The target is a stress-response A/B barrel domain-containing protein from Chloroflexota.

Target sequence: MIKHMVMFKRKADTSDATLQEIMDRLEGLYGEIRGLMGIRCYRSLPSDRPVVWTFLLDSTLADAEALREYIAHPKHVEVNEWMSPYLESRAVIDYEA

Starting nanobody binder, numbered sequentially along the chain: EVQLVESGGGLVQPGGSLRLSCAASGVTVSTANIGWFRQAPGKGREFVATHLIVKGSYRTNYADSVKGRFTISRDNAGNSVYLQMNSLRAEDTAVYYCLFSPANSDKSVPPKFYWGQGTQVTVSS

Backbone model:
């Protein structure tokens, strides 16, 4: 299986309510896209250190074909396009697990 | 300890049928996400079928190559899962693996995926 891990950084003016909606919509893709075996979002912990990333998207895809289908899937595209104006940056790592 | 034991593989002619079974212990089938994967010689392991728990109901998905020919099912009383394979083709020749993942509402616990050891299916005239 493939782990598709994404760290997101919010824009400074993105509210906590909007962040929660982003995470809810991402997790709501579960069961809507074949080969998506799991998807969870985790907020960064509060810290005395500067927190660079806002939340982690932790997703698991069945295989490489499932990952390609997930990326191109209309439901994923719709969520990604809707959430993008609220986010400053992202970093992606894909690995076999 | 979670253990998954596949059975029901073998040699079959094209157009034939097989029923694969996966007996589970240490994990409860009725509350788990289940799936079947296969690996042909010299290829990566690929998705065949899943039966996921989504918002209190089941969602079934198949790879395009098997849709209409294969059926995934559960036997909650026997703590087992099945793959009914009909209209078998040479390209279905592979080692078949069952997959279990306990459905877990506690987000602090990472999803775990458990694999069986595999059963060989050979489709040859």
């Amino acid at each position: 299986m493939i782990k598709h891990m994404v760290m997101f950084k919010r824009k400074a003016d993105t509210s906590d309510a909007t962040l929660q909606e982003i995470m809810d919509r991402l997790e709501g893709l579960y069961g809507e896209i074949r080969g998506l075996m799991g998807i969870r979002c985790y907020r960064s912990l509060p810290s005395d250190r500067p927190v660079v990333w806002t939340f982690l998207l932790d997703s698991t895809l069945a295989d490489a074909e499932a990952l390609r289908e997930y990326i191109a899937h209309p439901k994923h595209v719709e969520v990604n396009e809707w959430m993008s104006p609220y986010l400053e940056s992202r970093a992606v790592i894909d690995y076999e697990a | 300890e979670v253990q998954l034991v596949e059975s029901g593989g073998g040699l079959v002619q094209p157009g034939g049928s097989l029923r694969l079974s996966c007996a589970a212990s240490g994990v409860t089938v009725s509350t788990a996400n289940i799936g079947w994967f296969r690996q042909a010689p010299g290829k990566g392991r690929e998705f065949v079928a899943t039966h996921l728990i989504v918002k209190g109901s089941y969602r079934t998905n198949y790879a395009d190559s098997v849709k209409g020919r294969f059926t995934i099912s559960r036997d909650n009383a026997g703590n087992s899962v099945y793959l009914q394979m009909n209209s078998l083709r040479a390209e279905d020749t592979a080692v078949y693996y069952c997959l279990f993942s306990p459905a877990n509402s506690d987000k602090s616990v990472p999803p775990k995926f458990y694999w069986g050891q595999g059963t060989q299916v050979t489709v040859s005239s």

All structures and binding effects here, however plausible, are computed rather than measured.

Binder N33 hydrogen-bonds to target Y30, and binder N104 makes a backbone hydrogen bond to target R40. What do N33R and N104S do?

Result: Predicted affinity falls sharply. The model finds no reliable placement for this variant, so contacts cannot show which mutation is responsible.

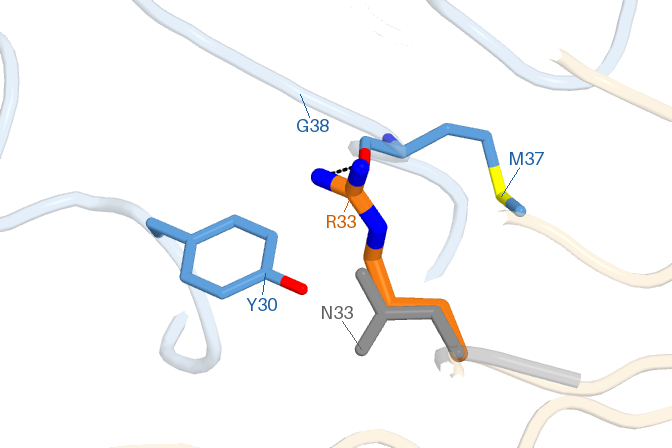
N33R near target Y30, M37 and G38, with the old side chain gray, the new one orange and target residues blue. Dashes in these pictures mark polar contacts in a single prediction; the text follows the consensus of the predictions, so the two can differ.

In CDR3, A103 has no stable contact, while N104 bonds to target R40. How do A103D and N104T fare?

Result: Predicted binding is essentially unchanged, and neither mutation is kept. D103 finds no lasting partner, and T104 retains the bond, probably because it uses the backbone.

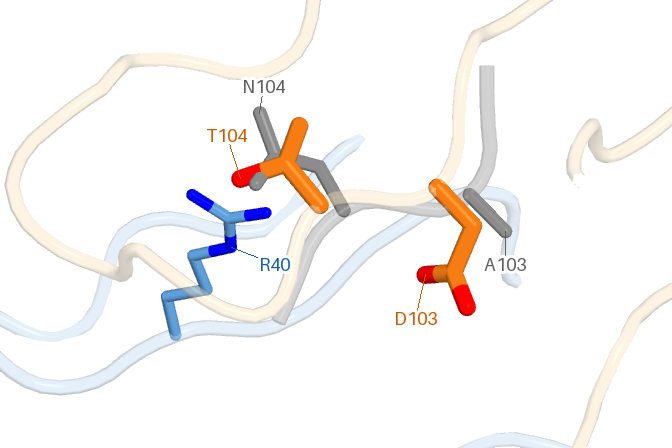
N104T and A103D with target R40.

Binder R59 bonds to the target's G31 backbone and forms a salt bridge with its E32. What if R59Q accompanies N33W, which replaces a partner of target Y30?

Result: The variant is far less likely to bind, by the model. No dependable complex emerges; tryptophan's bulk or the lost charge could be responsible.

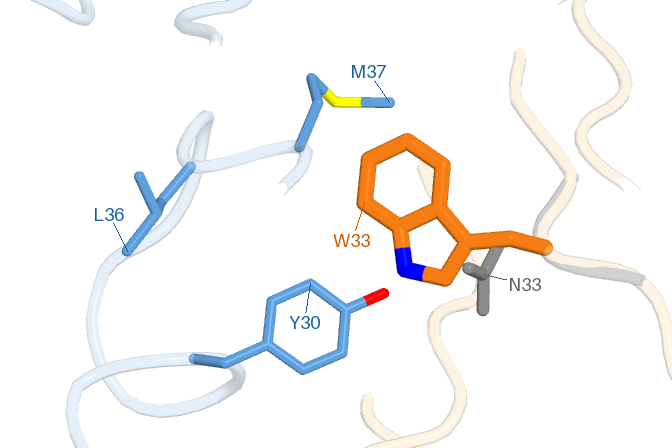
N33W overlaid on the parent pose, with target Y30, L36 and M37.

In CDR2, V54 rests against target Y30 and G31, and R59 engages target G31 and E32. What follows from V54L with R59Y?

Result: This pair comes out far behind in the prediction, with no trustworthy pose. Larger or stiffer side chains may crowd this target loop.

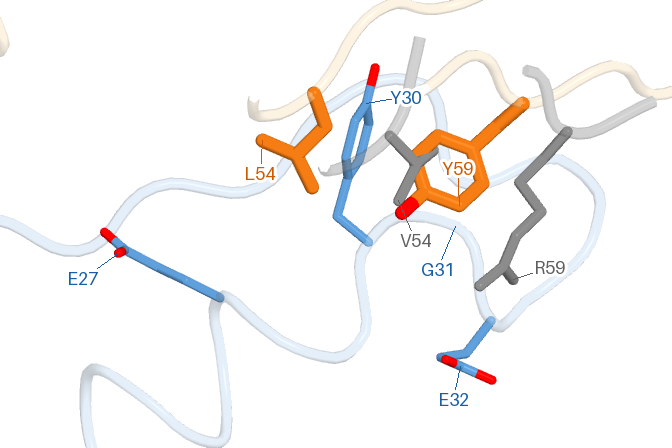
V54L and R59Y with target E27, Y30, G31 and E32.

Binder K107 pairs with target E27 and bonds to the target strand at R40, C41 and Y42. Binder F113 covers target M1, M37 and T60. What about K107Y with F113L?

Result: The mutations are predicted to diminish binding greatly. The geometry is uncertain, but losing a salt bridge and a well-fitted ring could both matter.

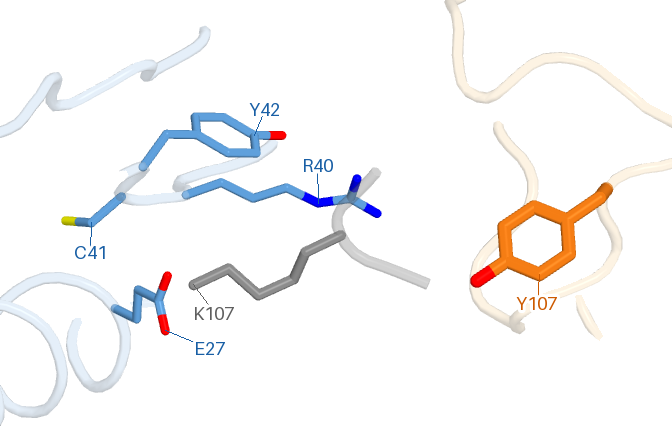
K107Y overlaid on the parent pose, with target E27, R40, C41 and Y42.

Binder L52 lies against target Y30, and binder P111 against target R40. Do L52H and P111A change anything?

Result: The prediction is about level, so the parent sequence stays. H52 hydrogen-bonds to target Y30 and reaches target M37, while A111 still touches target R40. Binder K107 loses backbone bonds, perhaps offsetting the gains.

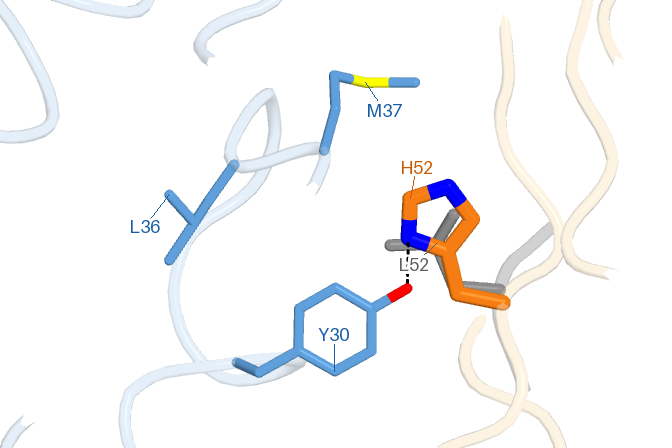
L52H with target Y30, L36 and M37.

What happens when K107G removes the lysine paired with target E27, and F113E replaces the ring on target M1 and M37?

Result: Predicted affinity falls steeply, and no credible pose remains. Glycine cannot form the salt bridge, and glutamate probably suits the greasy methionines poorly.

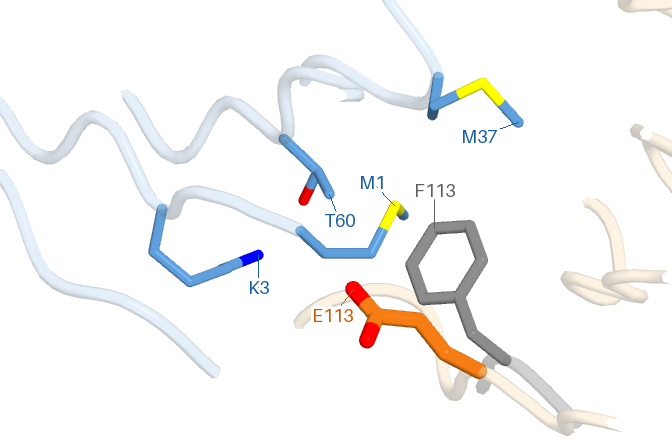
F113E with target M1, K3, M37 and T60.

Neither A103 nor S105 of the binder touches the target consistently. What comes of A103D with S105T?

Result: This variant comes out ahead in the prediction and becomes the parent sequence. D103 only grazes target R40, and T105 has no stable contact. Between them, N104 gains contacts with target Y30, G38 and the I39 backbone, although binder K107 loses backbone bonds. The benefit may come from reshaping CDR3.

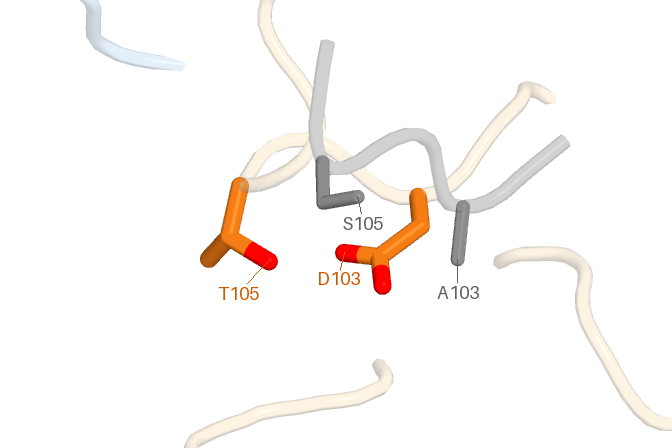
A103D and S105T, with no target residue close enough to draw.

N33 bonds to target Y30, and F113 sits on target M1, M37 and T60. How does the binder take N33L with F113Y?

Result: By the model, it is much less likely to bind. Without a reliable structure, the cause remains open.

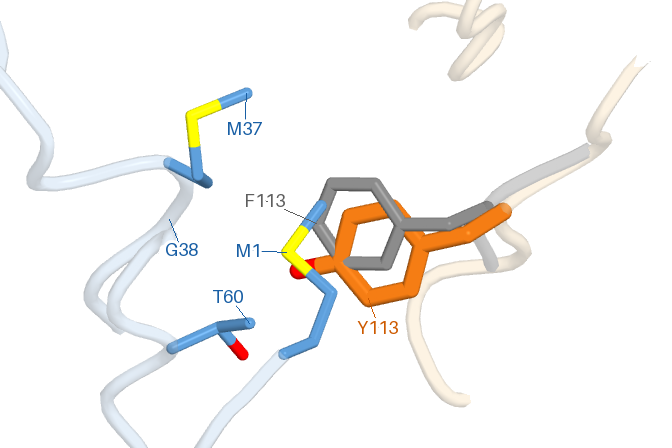
F113Y overlaid on the parent pose, with target M1, M37, G38 and T60.

Binder V109 makes a backbone bond to target R40. What if V109I joins N33P, at the position bonded to target Y30?

Result: The variant lands far behind in the prediction and has no settled pose. Proline may distort CDR1, though its effect is not isolated.

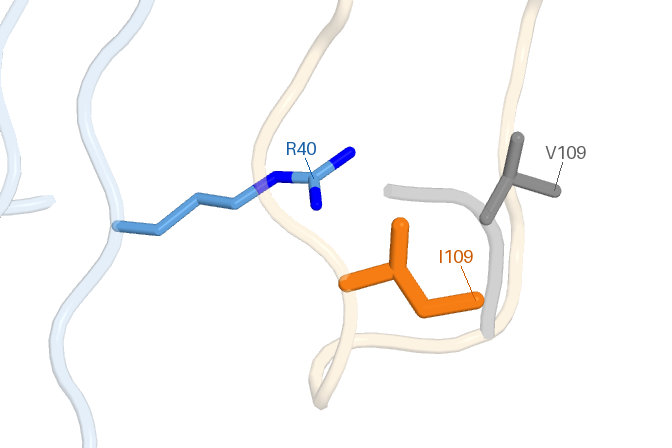
V109I overlaid on the parent pose, with target R40.

Binder V54 touches target Y30 and G31, and binder K107 pairs with target E27. What do V54Y and K107R bring?

Result: Predicted affinity falls. Y54 keeps the same partners and R107 keeps the salt bridge, but its charge lies near target R40, which may repel it.

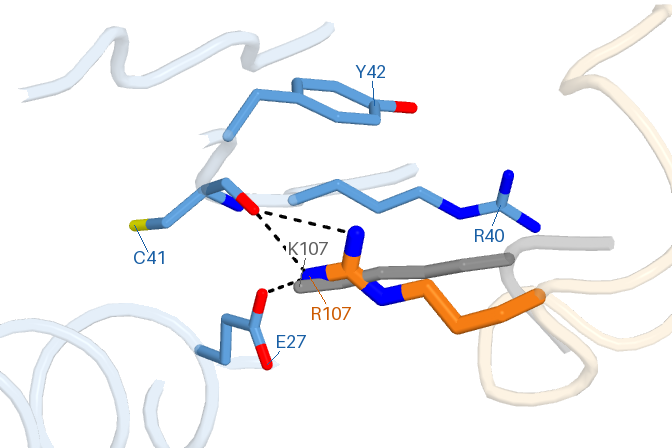
K107R with target E27, R40, C41 and Y42.

With binder L52 against target Y30 and binder V109 bonded to target R40, how do L52I and V109D compare?

Result: They are predicted to diminish binding. Both contacts survive, but binder L99 loses target M1, and binder N104 loses target G38 and I39, suggesting that CDR3 shifts.

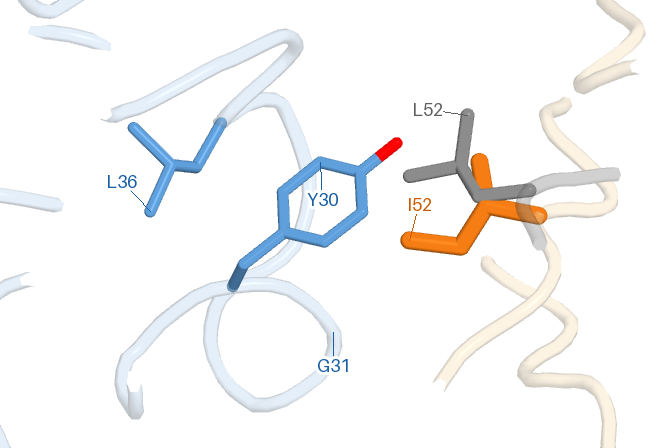
L52I with target Y30, G31 and L36.

Target Y30 hydrogen-bonds with binder N33 and just brushes binder I53. What is the effect of N33M with I53L?

Result: Predicted affinity holds roughly steady, and the parent sequence is retained. M33 nestles against target Y30 and M37, while L53 has no lasting contact. Flexible nonpolar packing may substitute for the hydrogen bond.

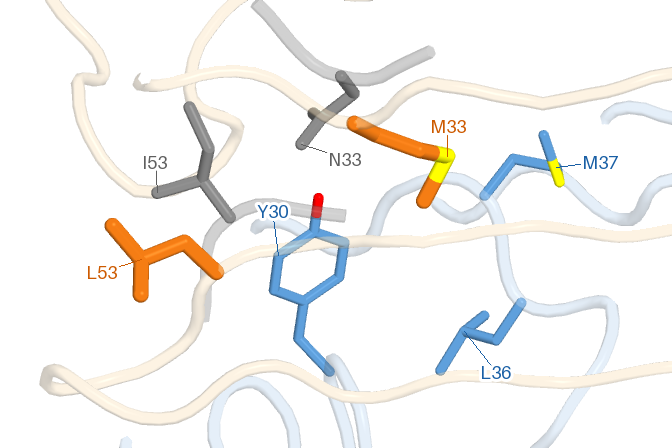
N33M and I53L with target Y30, L36 and M37.

Binder R59 engages target G31 and E32, and binder P111 leans on target R40. Where do R59N and P111E lead?

Result: Predicted affinity rises sharply, and both mutations enter the parent sequence. N59 gives up the salt bridge but still bonds to the target's G31 backbone. E111 gains a salt bridge with target K3 and a hydrogen bond to target T60, plausibly outweighing repulsion from target D58. Neither mutation can be credited alone.

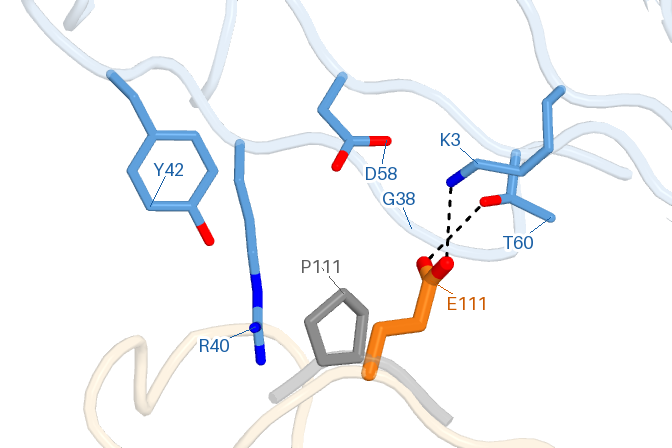
P111E with target K3, G38, R40, Y42, D58 and T60.

Binder N104 contacts target Y30 and G38 through R40, while binder K107 pairs with target E27. What about N104Y with K107Y?

Result: The variant is far less likely to bind, by the model. Both tyrosines make broad contact, but Y107 offers target E27 a hydrogen bond in place of a salt bridge. Packing may not replace charge here.

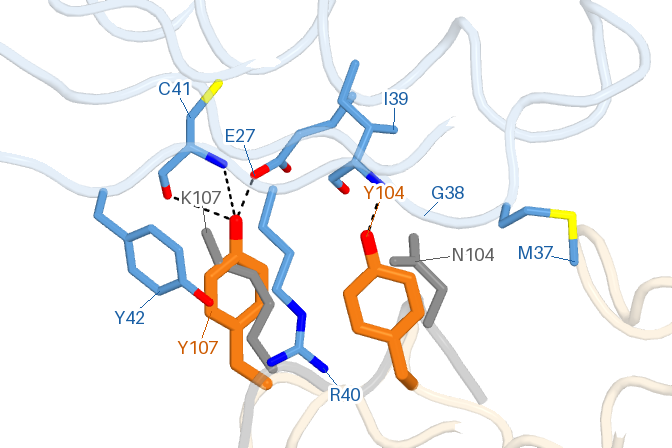
N104Y and K107Y with target E27 and M37 through Y42.

How do K107R, at the salt bridge to target E27, and F113W, over target M1, M37 and T60, perform?

Result: They come out behind in the prediction. R107 again approaches the like-charged target R40, and W113 loses target T60. Both side chains may be too large.

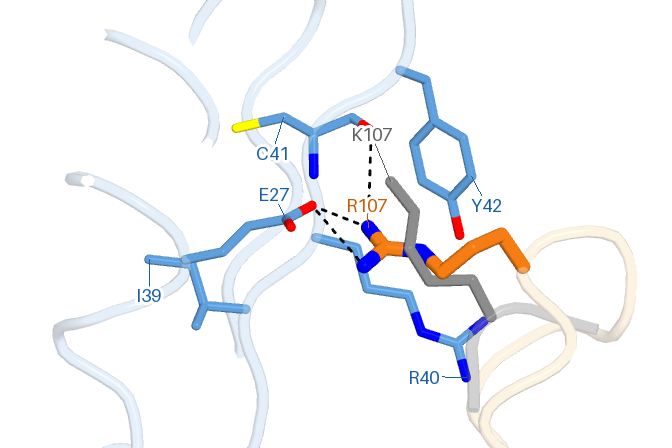
K107R with target E27 and I39 through Y42.

Binder N59 bonds to target G31, and binder K107 to target E27 and C41. What follows from N59V with K107S?

Result: Predicted affinity falls a long way. V59 merely skims target G31, and S107 scarcely reaches target R40 and Y42. The missing polar bonds are the likely cause.

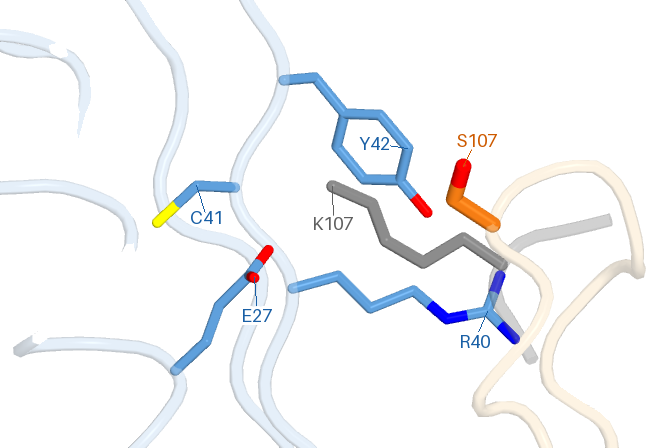
K107S with target E27, R40, C41 and Y42.

Binder N33 bonds to target Y30, which binder I53 grazes. What do N33R and I53G do together?

Result: They are predicted to diminish binding severely. R33 bonds to the target's M37 backbone but sits near its positive R40, while binder F47 and N59 lose hydrogen bonds. Repulsion, a looser CDR2 or both may displace the nanobody.

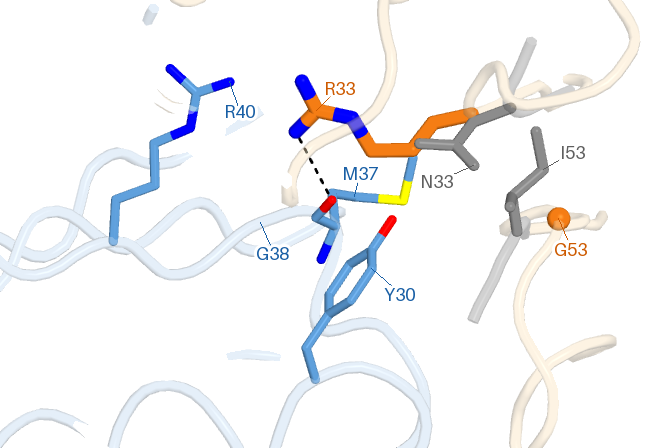
N33R and I53G with target Y30, M37, G38 and R40.

Binder N104 bonds to target I39 and R40, and binder F113 covers target M1, M37 and T60. How do N104F and F113V fare?

Result: The pair comes out far behind in the prediction, with no convincing complex. Valine may be too small for the methionine patch, and phenylalanine lacks asparagine's polar group.

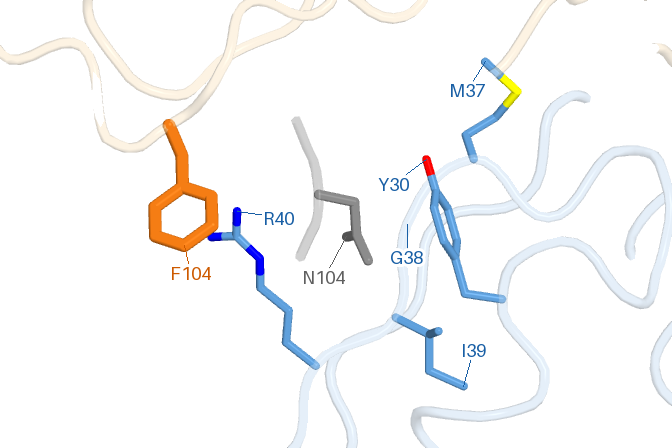
N104F overlaid on the parent pose, with target Y30 and M37 through R40.

The best design overall carries R59N, A103D, S105T and P111E, and by the model it is far more likely to bind than the start.

Final sequence: EVQLVESGGGLVQPGGSLRLSCAASGVTVSTANIGWFRQAPGKGREFVATHLIVKGSYNTNYADSVKGRFTISRDNAGNSVYLQMNSLRAEDTAVYYCLFSPDNTDKSVPEKFYWGQGTQVTVSS

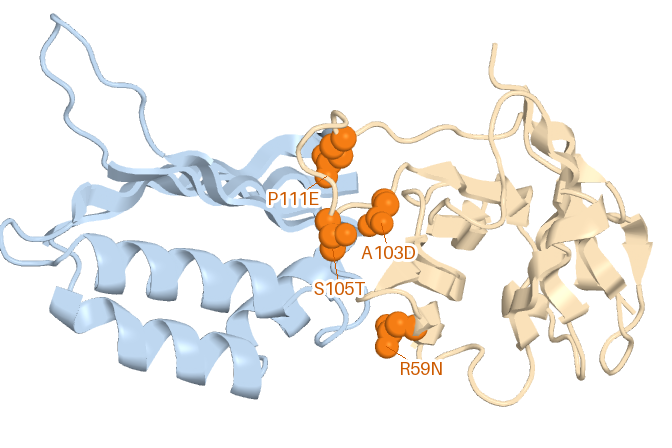
The final complex, with the target pale blue, the binder pale orange and mutated side chains as orange spheres.

The predictions favor a CDR3 that follows the target strand around R40, held by backbone bonds from binder positions 104, 106 and 109. They favor complementary charges: binder K107 for target E27, binder E111 for target K3, and the unvaried framework D64 for target R34. Binder D103 and T105 help as a pair, perhaps through loop shape.

Elsewhere, the preferred binder has phenylalanine at 113 over target M1 and M37, asparagine at 59 for the target's G31 backbone, and L52 and V54 against target Y30. Asparagine or methionine appears acceptable at binder position 33.

The predictions argue against arginine near target R40, tryptophan or proline at binder position 33, and replacing binder K107 or F113. Because the mutations come in pairs, each of these single-position preferences remains an inference.